# Reading the interface between a minibinder and a bacterial PIN domain

A tryptophan on one of the target's helices marks this site, which also offers an aspartate, a lysine and the exposed backbone of its loops. The target is a bacterial PIN domain-containing protein, and the binder is a three-helix minibinder of 65 residues. Every complex described here is a computed model, and every binding outcome is a prediction rather than a measurement.

Target sequence: MRVLLDTNVLLWWLFDDERLTREATELIADVDNTVYVSAVSAFEIATKSSIGKLSVPGDLAELITKNAFDEMPVTVSHGLEVARLPLHHRDPFDRLLIAQARCESLTLLTGDTKLESYEVKVITVG

Starting binder sequence: SRTPEERIYRLARFALRRALHAARKEGRPRDEVEELERLLRLLETGARPAAEVDRRYDAWFIRTR

This is the structural model for those sequences.
């Protein structure tokens, strides 16, 4: 399975947060699954951290690599795909993650049930 | 929830299992793969403290970049 973590699921994993369900933990821990972390999540985390709204346990890039997660860069095609999404909600970080999951045929692992309304494979956790 | 030691064990085990799988798939040098195998065994048998194994994995990761 090729899985894309939303930002909250990534943070729950890194903090060992109890909100991360057993199902999500097992999917992330399964070595036969490819686990992607998006540059969108890095941007969101960096932005919120710089204004004091979020803290990260150490160097995010090192933590991603140490966990053997794969990085998912943002392409022009990913950005343009956002315009094709239905207007179910307005969070630009979430919309771009959904667009990436559609373009790259990834299963989105998220704690937000509102994302189930998009044409993308979603596993809702948390 | 978990103690700090239990959290280190859990995260180190996941990281080592994924790193070992990736190293085998990519065809990394045998000595690099064998060190990961050794670290995972030490962790899972409890032969060395989880924090020590985690530090040795950090060193492996830095050496093999």
């Amino acid at each position: 399975m090729r899985v894309l973590l939303d930002t909250n699921v990534l943070l729950w994993w890194l903090f060992d947060d109890e909100r991360l369900t057993r199902e999500a933990t097992e999917l992330i821990a399964d070595v036969d699954n490819t686990v992607y972390v998006s540059a969108v999540s890095a941007f969101e985390i960096a932005t919120k951290s710089s204004i004091g709204k979020l803290s990260v346990p150490g160097d995010l890039a090192e933590l991603i690599t140490k966990n053997a997660f794969d990085e998912m860069p943002v392409t022009v095609s990913h950005g343009l795909e956002v315009a094709r999404l239905p207007l179910h909600h307005r969070d630009p970080f979430d919309r771009l993650l959904i667009a990436q999951a559609r373009c790259e045929s990834l299963t989105l692992l998220t704690g937000d049930t509102k994302l189930e309304s998009y044409e993308v494979k979603v596993i809702t956790v948390g | 929830s978990r103690t700090p030691e239990e959290r280190i064990y859990r995260l180190a085990r996941f990281a080592l299992r994924r790193a070992l799988h990736a190293a085998r798939k990519e065809g990394r040098p045998r000595d690099e793969v064998e060190e990961l195998e050794r670290l995972l065994r030490l962790l899972e048998t409890g032969a060395r403290p989880a924090a020590e194994v985690d530090r040795r994995y950090d060193a492996w990761f830095i050496r093999t970049r």

At the start, binder residues R2, R7 and R10 gather around target D16. Further along binder helix 1, F14 rests against the target's tryptophan, W13, while R17, R18 and H21 hydrogen-bond to target backbone. From helix 3, D54, Y57 and D58 meet target K66, and F61 lies against target T65.

Each candidate is made from, and compared with, the parent sequence, meaning the best design up to that point. Replacements are always in the binder.

Candidate 1. My guess, from the prediction, is that T45S strengthens binding. Position 45 is on helix 2, where neither threonine nor serine keeps any contact with the target. Binder A15 newly settles against target K66, but the contacts do not explain how a distant replacement would help. T45S is carried forward into the parent sequence.

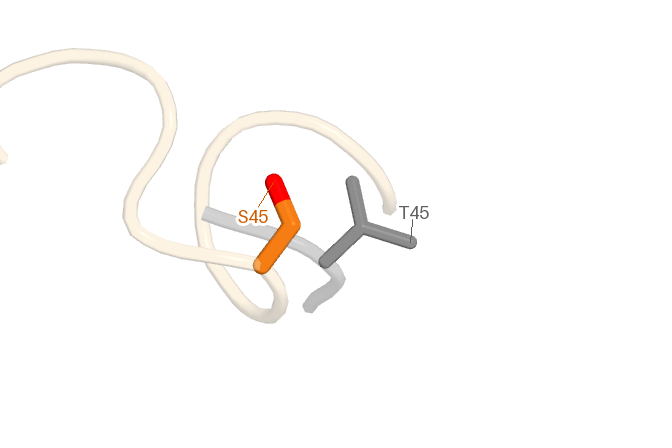
T45S, with the old side chain gray and the new one orange; target residues, blue in close-ups, are too distant to appear here. In every panel, a dashed line is a polar contact in that particular model; only those that persist from model to model count as bonds in the text.

Candidate 2. If R10H is made, predicted binding to the target is poorer. R10, on helix 1, forms a salt bridge with target D16. Histidine is shorter and mostly uncharged, which probably explains why it finds no lasting partner. Binder R7 picks up a contact with target F15, apparently too little to compensate, and R10 stays.

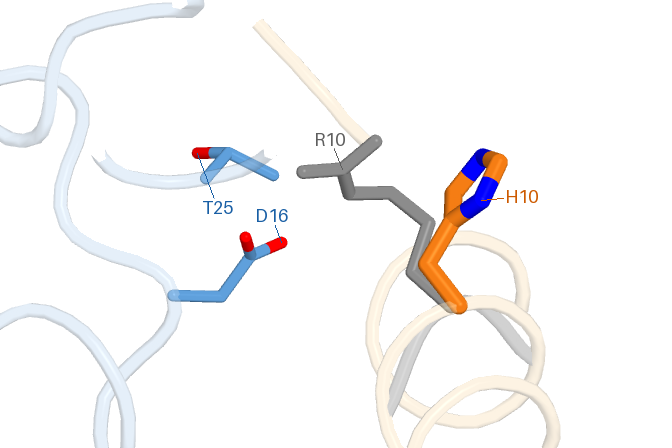
R10H, shown with target D16 and T25.

Candidate 3. The R2N variant is expected to bind the target far less tightly than the parent sequence. From the loop before helix 1, R2 lies against target D16, pairs with its charge and hydrogen-bonds to its backbone. Asparagine, short and neutral, keeps none of this, so reach and positive charge both seem to matter.

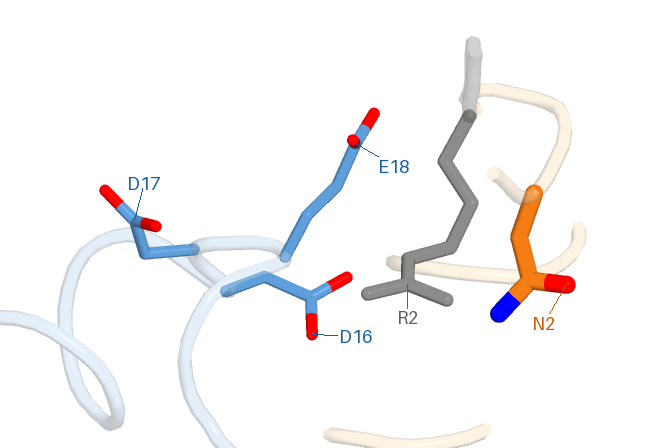
R2N, shown with target D16, D17 and E18.

Candidate 4. Predicted binding to the target after L11V and F14A: reduced. On helix 1, L11 rests against target D16, whereas valine only grazes target W13, D16 and N67. F14 spans target W13, T25 and A29, while alanine reaches only W13, and binder A15 also leaves target K66. Both side chains shrink, so lost packing is a plausible cause, but we cannot divide the blame between them.

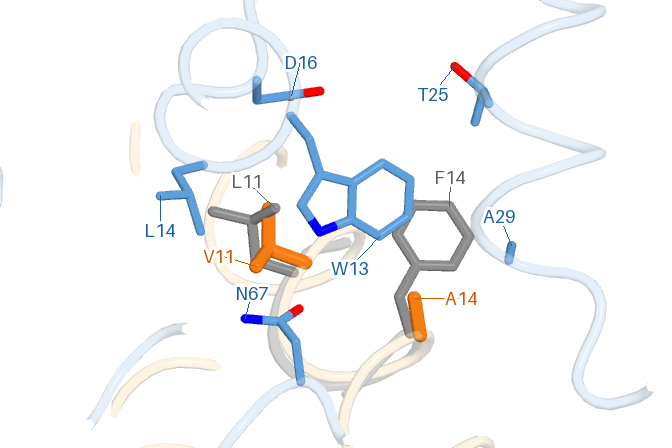
L11V and F14A, shown with target W13, L14, D16, T25, A29 and N67.

Candidate 5. Following F14L, this binder is predicted to bind the target much more weakly. The phenylalanine ring covers target W13, T25 and A29, but with leucine the model cannot place the binder reliably. Leucine is hydrophobic too, so the flat aromatic shape may be what suits this patch. Size alone is an unlikely explanation, since the smaller alanine in candidate 4 does less harm.

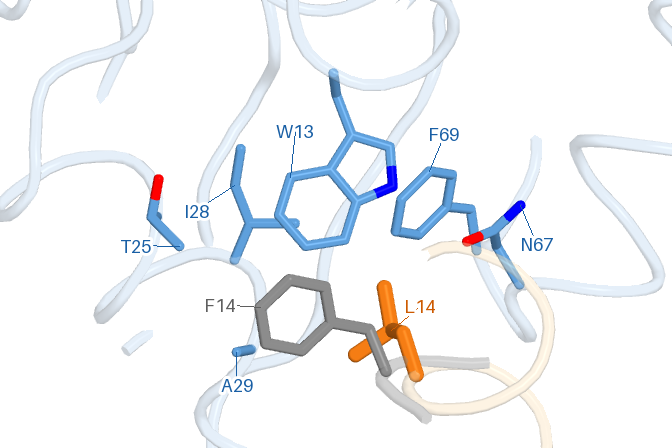
F14L, shown with target W13, T25, I28, A29, N67 and F69.

Candidate 6. My reading of the prediction is that A22W greatly weakens binding. A22, on helix 1, just brushes target A68, and with tryptophan no convincing complex emerges. A light contact need not mean spare room: the bulky ring may keep the helix from lying close to the target.

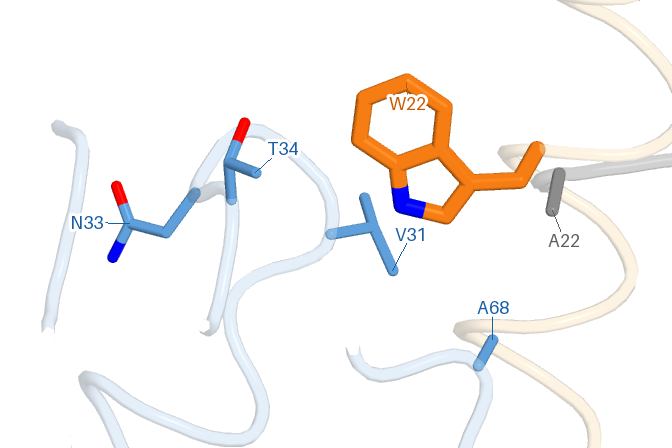
A22W, shown with target V31, N33, T34 and A68.

Candidate 7. If R17A and R18K are made, binding is expected to be much poorer. In the parent sequence, R17 leans on target V31. Its helix 1 neighbor R18 hydrogen-bonds to the backbone of target I28, D30, N33, N67 and A68 and lies against V35 and F69. The variant has no dependable placement. Lysine lacks arginine's broad fan of hydrogen-bond donors, which could explain this, although R17A may contribute too.

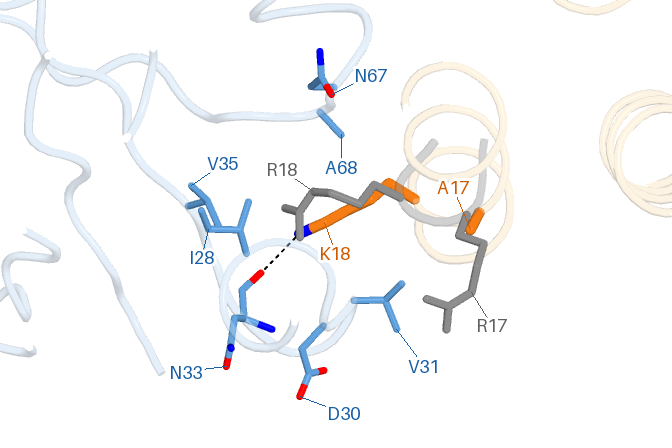
R17A and R18K, shown with target I28, D30, V31, N33, V35, N67 and A68.

Candidate 8. The variant with L11Y and Y57W should, by prediction, bind less tightly than the parent sequence. Position 11 trades target D16 for packing against W13, L14 and N67, plus a hydrogen bond to N67. On helix 3, W57 still touches target K66 but lacks the tyrosine's hydrogen bond to its backbone, and binder A15 loses K66. Those losses may outweigh the gains, though neither replacement is tested alone.

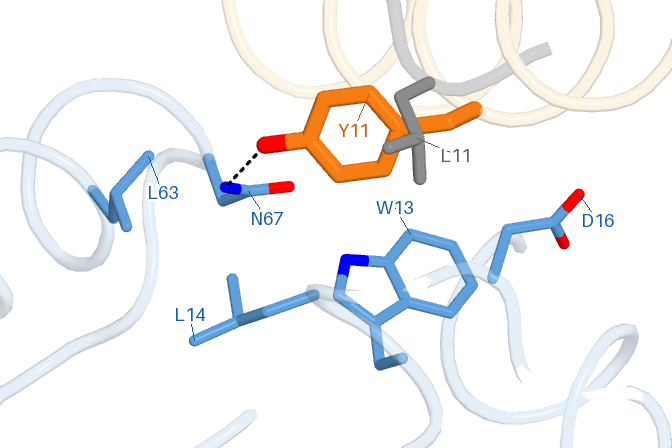
L11Y, shown with target W13, L14, D16, L63 and N67.

Candidate 9. Computed binding to the target after R10Y: sharply reduced. Tyrosine cannot reproduce the salt bridge from R10 to target D16, and the binder's position becomes uncertain. Read alongside R10H, this suggests that the site prefers a flexible, positive side chain to a ring.

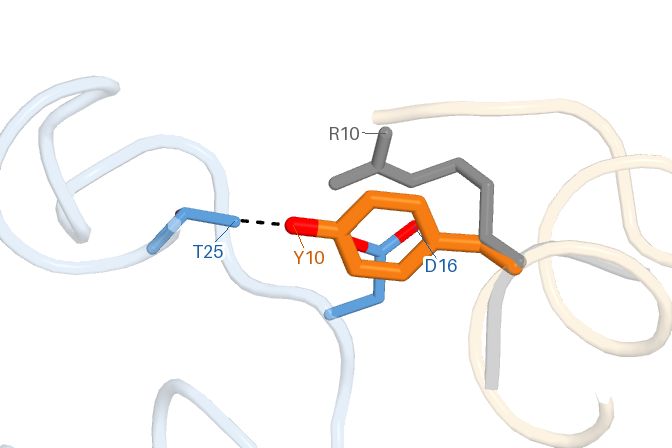
R10Y, shown with target D16 and T25.

Candidate 10. Following A15Q, the modelled binder holds the target more weakly. On helix 1, alanine touches target K66, while glutamine touches both K66 and N67. However, the salt bridge from binder D54 to target K66 disappears. The longer side chain may crowd the lysine, so the parent sequence keeps A15.

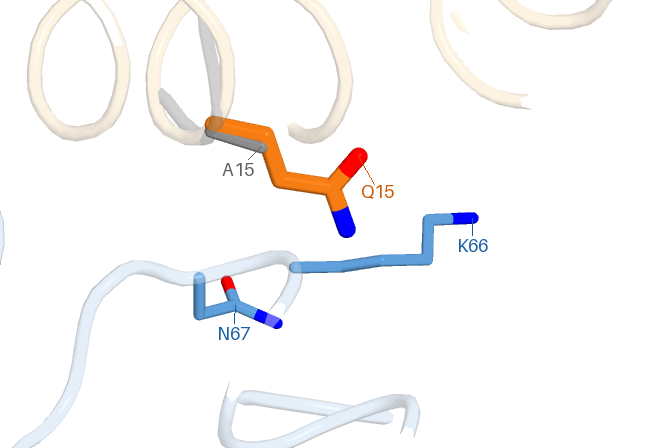
A15Q, shown with target K66 and N67.

Candidate 11. My guess, going by the model, is that A19M with I62R greatly strengthens binding. On helix 1, A19 scarcely reaches target A68, whereas methionine lies against target K66. On helix 3, I62 has no regular partner, whereas arginine forms a salt bridge with target E62, despite coming near the like charge of K66. Binder A15 and D54 both lose K66. Added packing, charge pairing or both could account for the gain, and the replacements are carried forward together.

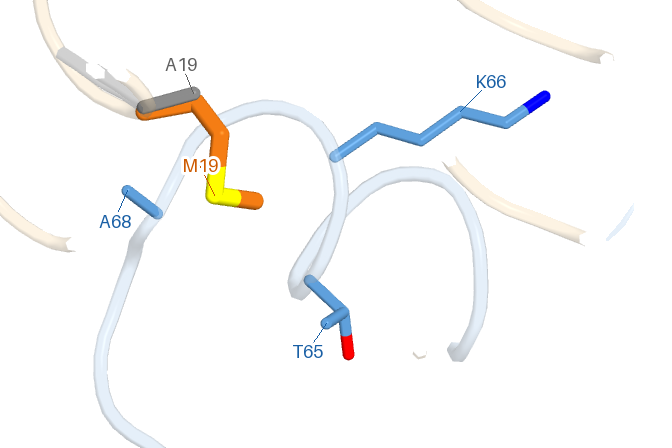
A19M, shown with target T65, K66 and A68.

Candidate 12. If D58Q is made, predicted binding is poorer. This helix 3 position exchanges a salt bridge with target K66 for a hydrogen bond to target E62. Elsewhere, binder D54 regains K66, binder A15 meets target N67, and binder R62 no longer sits near the lysine's charge, but R2 loses its hydrogen bond to the backbone of target D16. These mixed shifts point to no single cause. D58 stays.

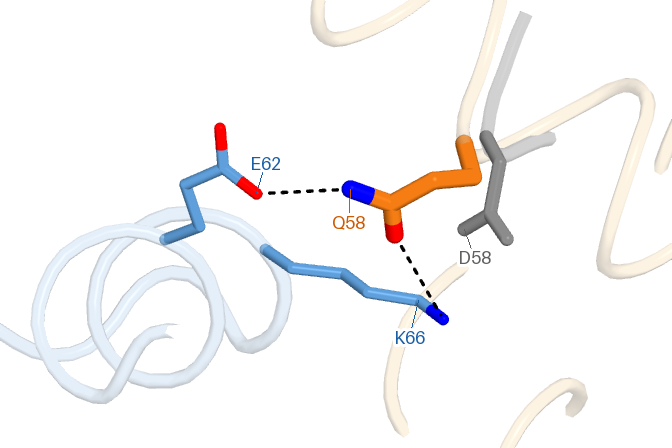
D58Q, shown with target E62 and K66.

Candidate 13. The R18F variant is expected to bind far less tightly than the parent sequence. R18 ties into target backbone at I28, D30, N33, N67 and A68, and with phenylalanine the model finds no trustworthy arrangement. A phenyl ring donates no hydrogen bonds. Together with the lysine in candidate 7, this suggests a need for arginine's particular donor geometry.

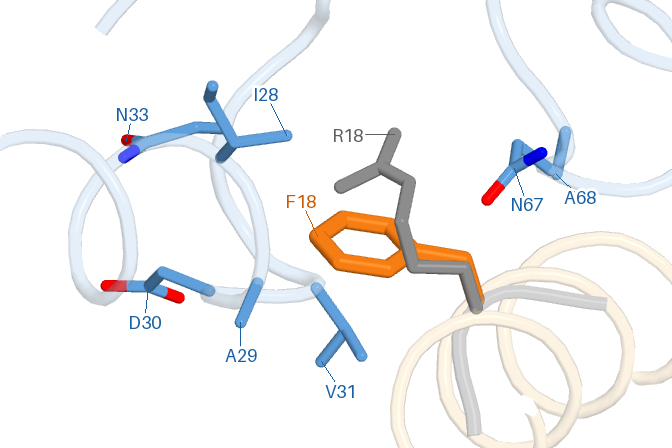
R18F, laid onto the earlier design's pose, with target I28, A29, D30, V31, N33, N67 and A68.

Candidate 14. Predicted binding to the target after F14I and M19E: greatly reduced. In the parent sequence, F14 covers target W13, T25 and A29, and M19 touches target K66; the variant cannot be placed with confidence. Losing the aromatic ring fits the earlier results at position 14, but a new charge at position 19 could also be costly.

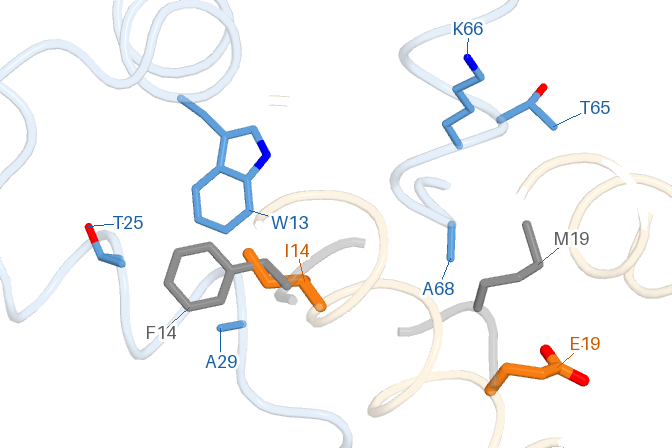
F14I and M19E, shown with target W13, T25, A29, T65, K66 and A68.

Candidate 15. Following F61V, this binder is predicted to bind the target more strongly. On helix 3, phenylalanine lies across target E62, T65 and K66, and valine keeps T65 and K66. Binder A15 now meets target K66 and N67, and D54 recovers its salt bridge with K66. Binder M19 leaves that lysine, and R62 is no longer close to its charge. A smaller side chain may let the neighbors settle more comfortably. F61V joins the parent sequence.

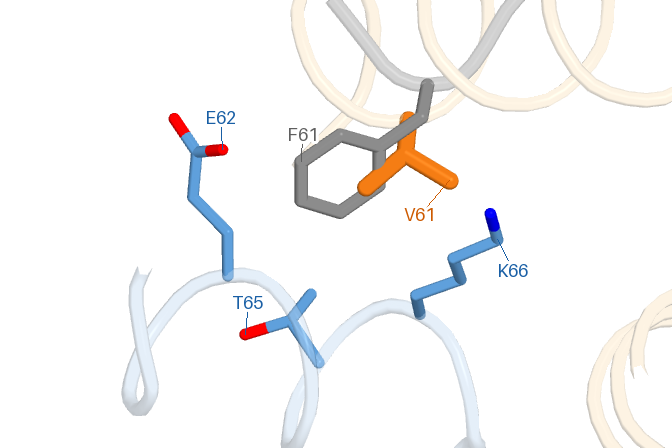
F61V, shown with target E62, T65 and K66.

Candidate 16. My reading of the model is that R17F weakens binding severely. By now R17, on helix 1, only skims target V31, yet with phenylalanine the binder has no reliable position. So faint a contact does not explain so large a loss. R17 is retained.

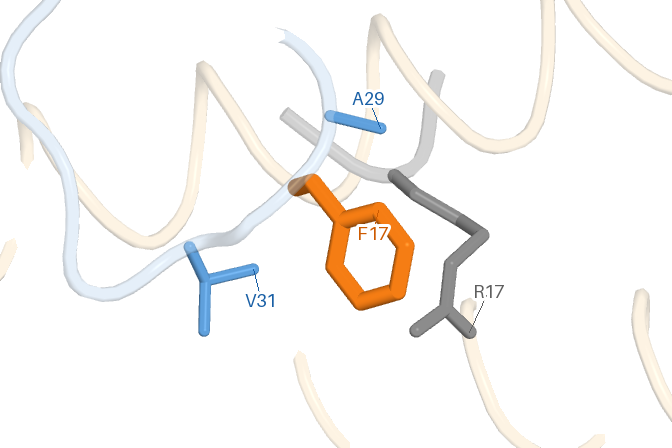
R17F, shown with target A29 and V31.

Candidate 17. If R65E is made, binding is expected to be comparable. R65, the binder's last residue, rests on target T65, while glutamate makes no lasting contact. That even a charge reversal is tolerated suggests this loop position contributes little. The parent sequence is unchanged.

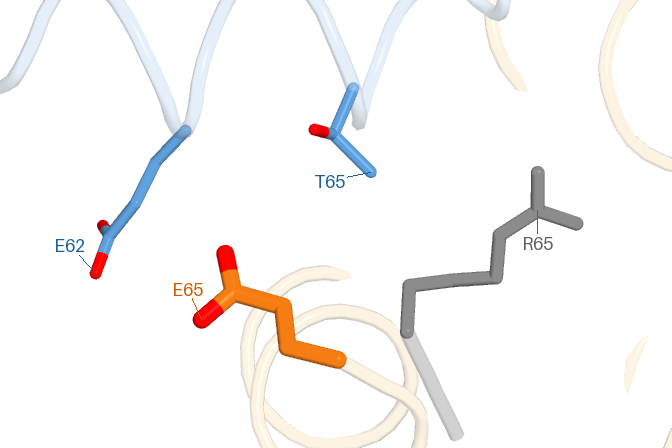
R65E, shown with target E62 and T65.

Candidate 18. The A15S variant should, by prediction, bind about as well as the parent sequence. Serine touches target K66 and N67 just as alanine does, while binder R65 swaps target T65 for a salt bridge with target E62. Serine is probably small enough to fit where glutamine seems awkward, but it brings no clear gain and is not kept.

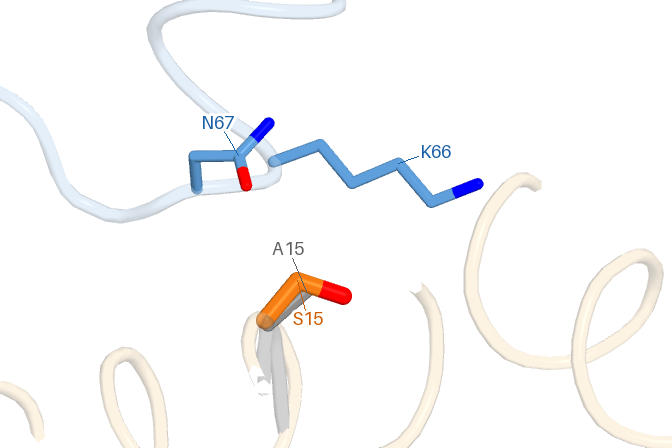
A15S, shown with target K66 and N67.

Candidate 19. Computed binding to the target after D58L: essentially unchanged. The salt bridge with target K66 gives way to packing against target E62. The charge therefore seems dispensable here, perhaps because leucine's packing compensates. Glutamine fares worse at this position, but in a parent sequence that still has F61, so compare the two cautiously. D58 remains.

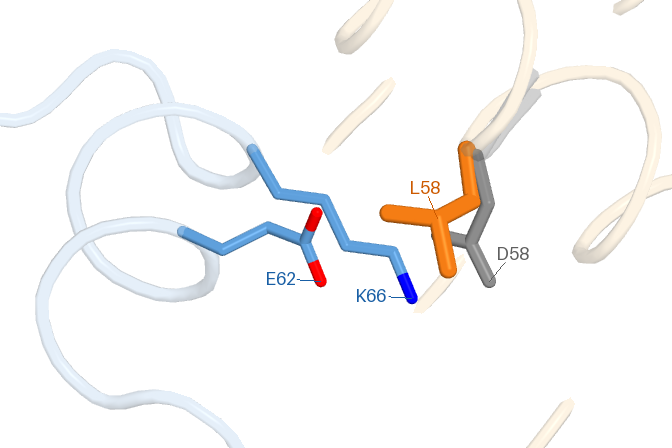
D58L, shown with target E62 and K66.

The best design overall is candidate 15, which carries T45S, A19M, I62R and F61V. It is predicted to bind far better than the starting binder, and its interface is modelled with confidence.

Final binder sequence: SRTPEERIYRLARFALRRMLHAARKEGRPRDEVEELERLLRLLESGARPAAEVDRRYDAWVRRTR

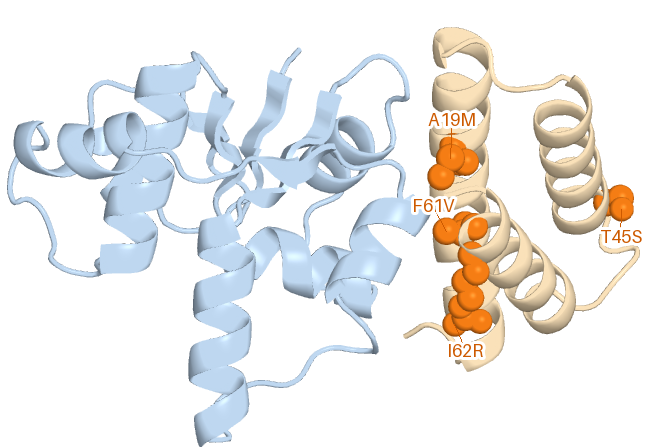
The whole final complex, with the target pale blue, the binder pale orange and the side chains that differ from the start as orange spheres.

What does this target want from a binder? The predictions favor arginines at binder positions 2 and 10 to pair with target D16, phenylalanine at 14 to cover target W13, T25 and A29, and arginine at 18 to hydrogen-bond to target backbone. They also favor keeping R17, for reasons the contacts leave unclear, and small side chains at 15 and 22.

Around target E62, T65 and K66, they favor valine over phenylalanine at binder position 61, along with methionine at 19 and arginine at 62, which are tested only as a pair. Binder D54, Y57 and D58 surround the target's lysine in the best model, although leucine serves about equally well at 58. Serine at 45 is preferred without touching the target, and position 65 appears tolerant.

The predictions argue against trading the arginines at 2, 10, 17 and 18 for neutral side chains, replacing the ring at 14 with an aliphatic group, and adding bulk at 15 or 22.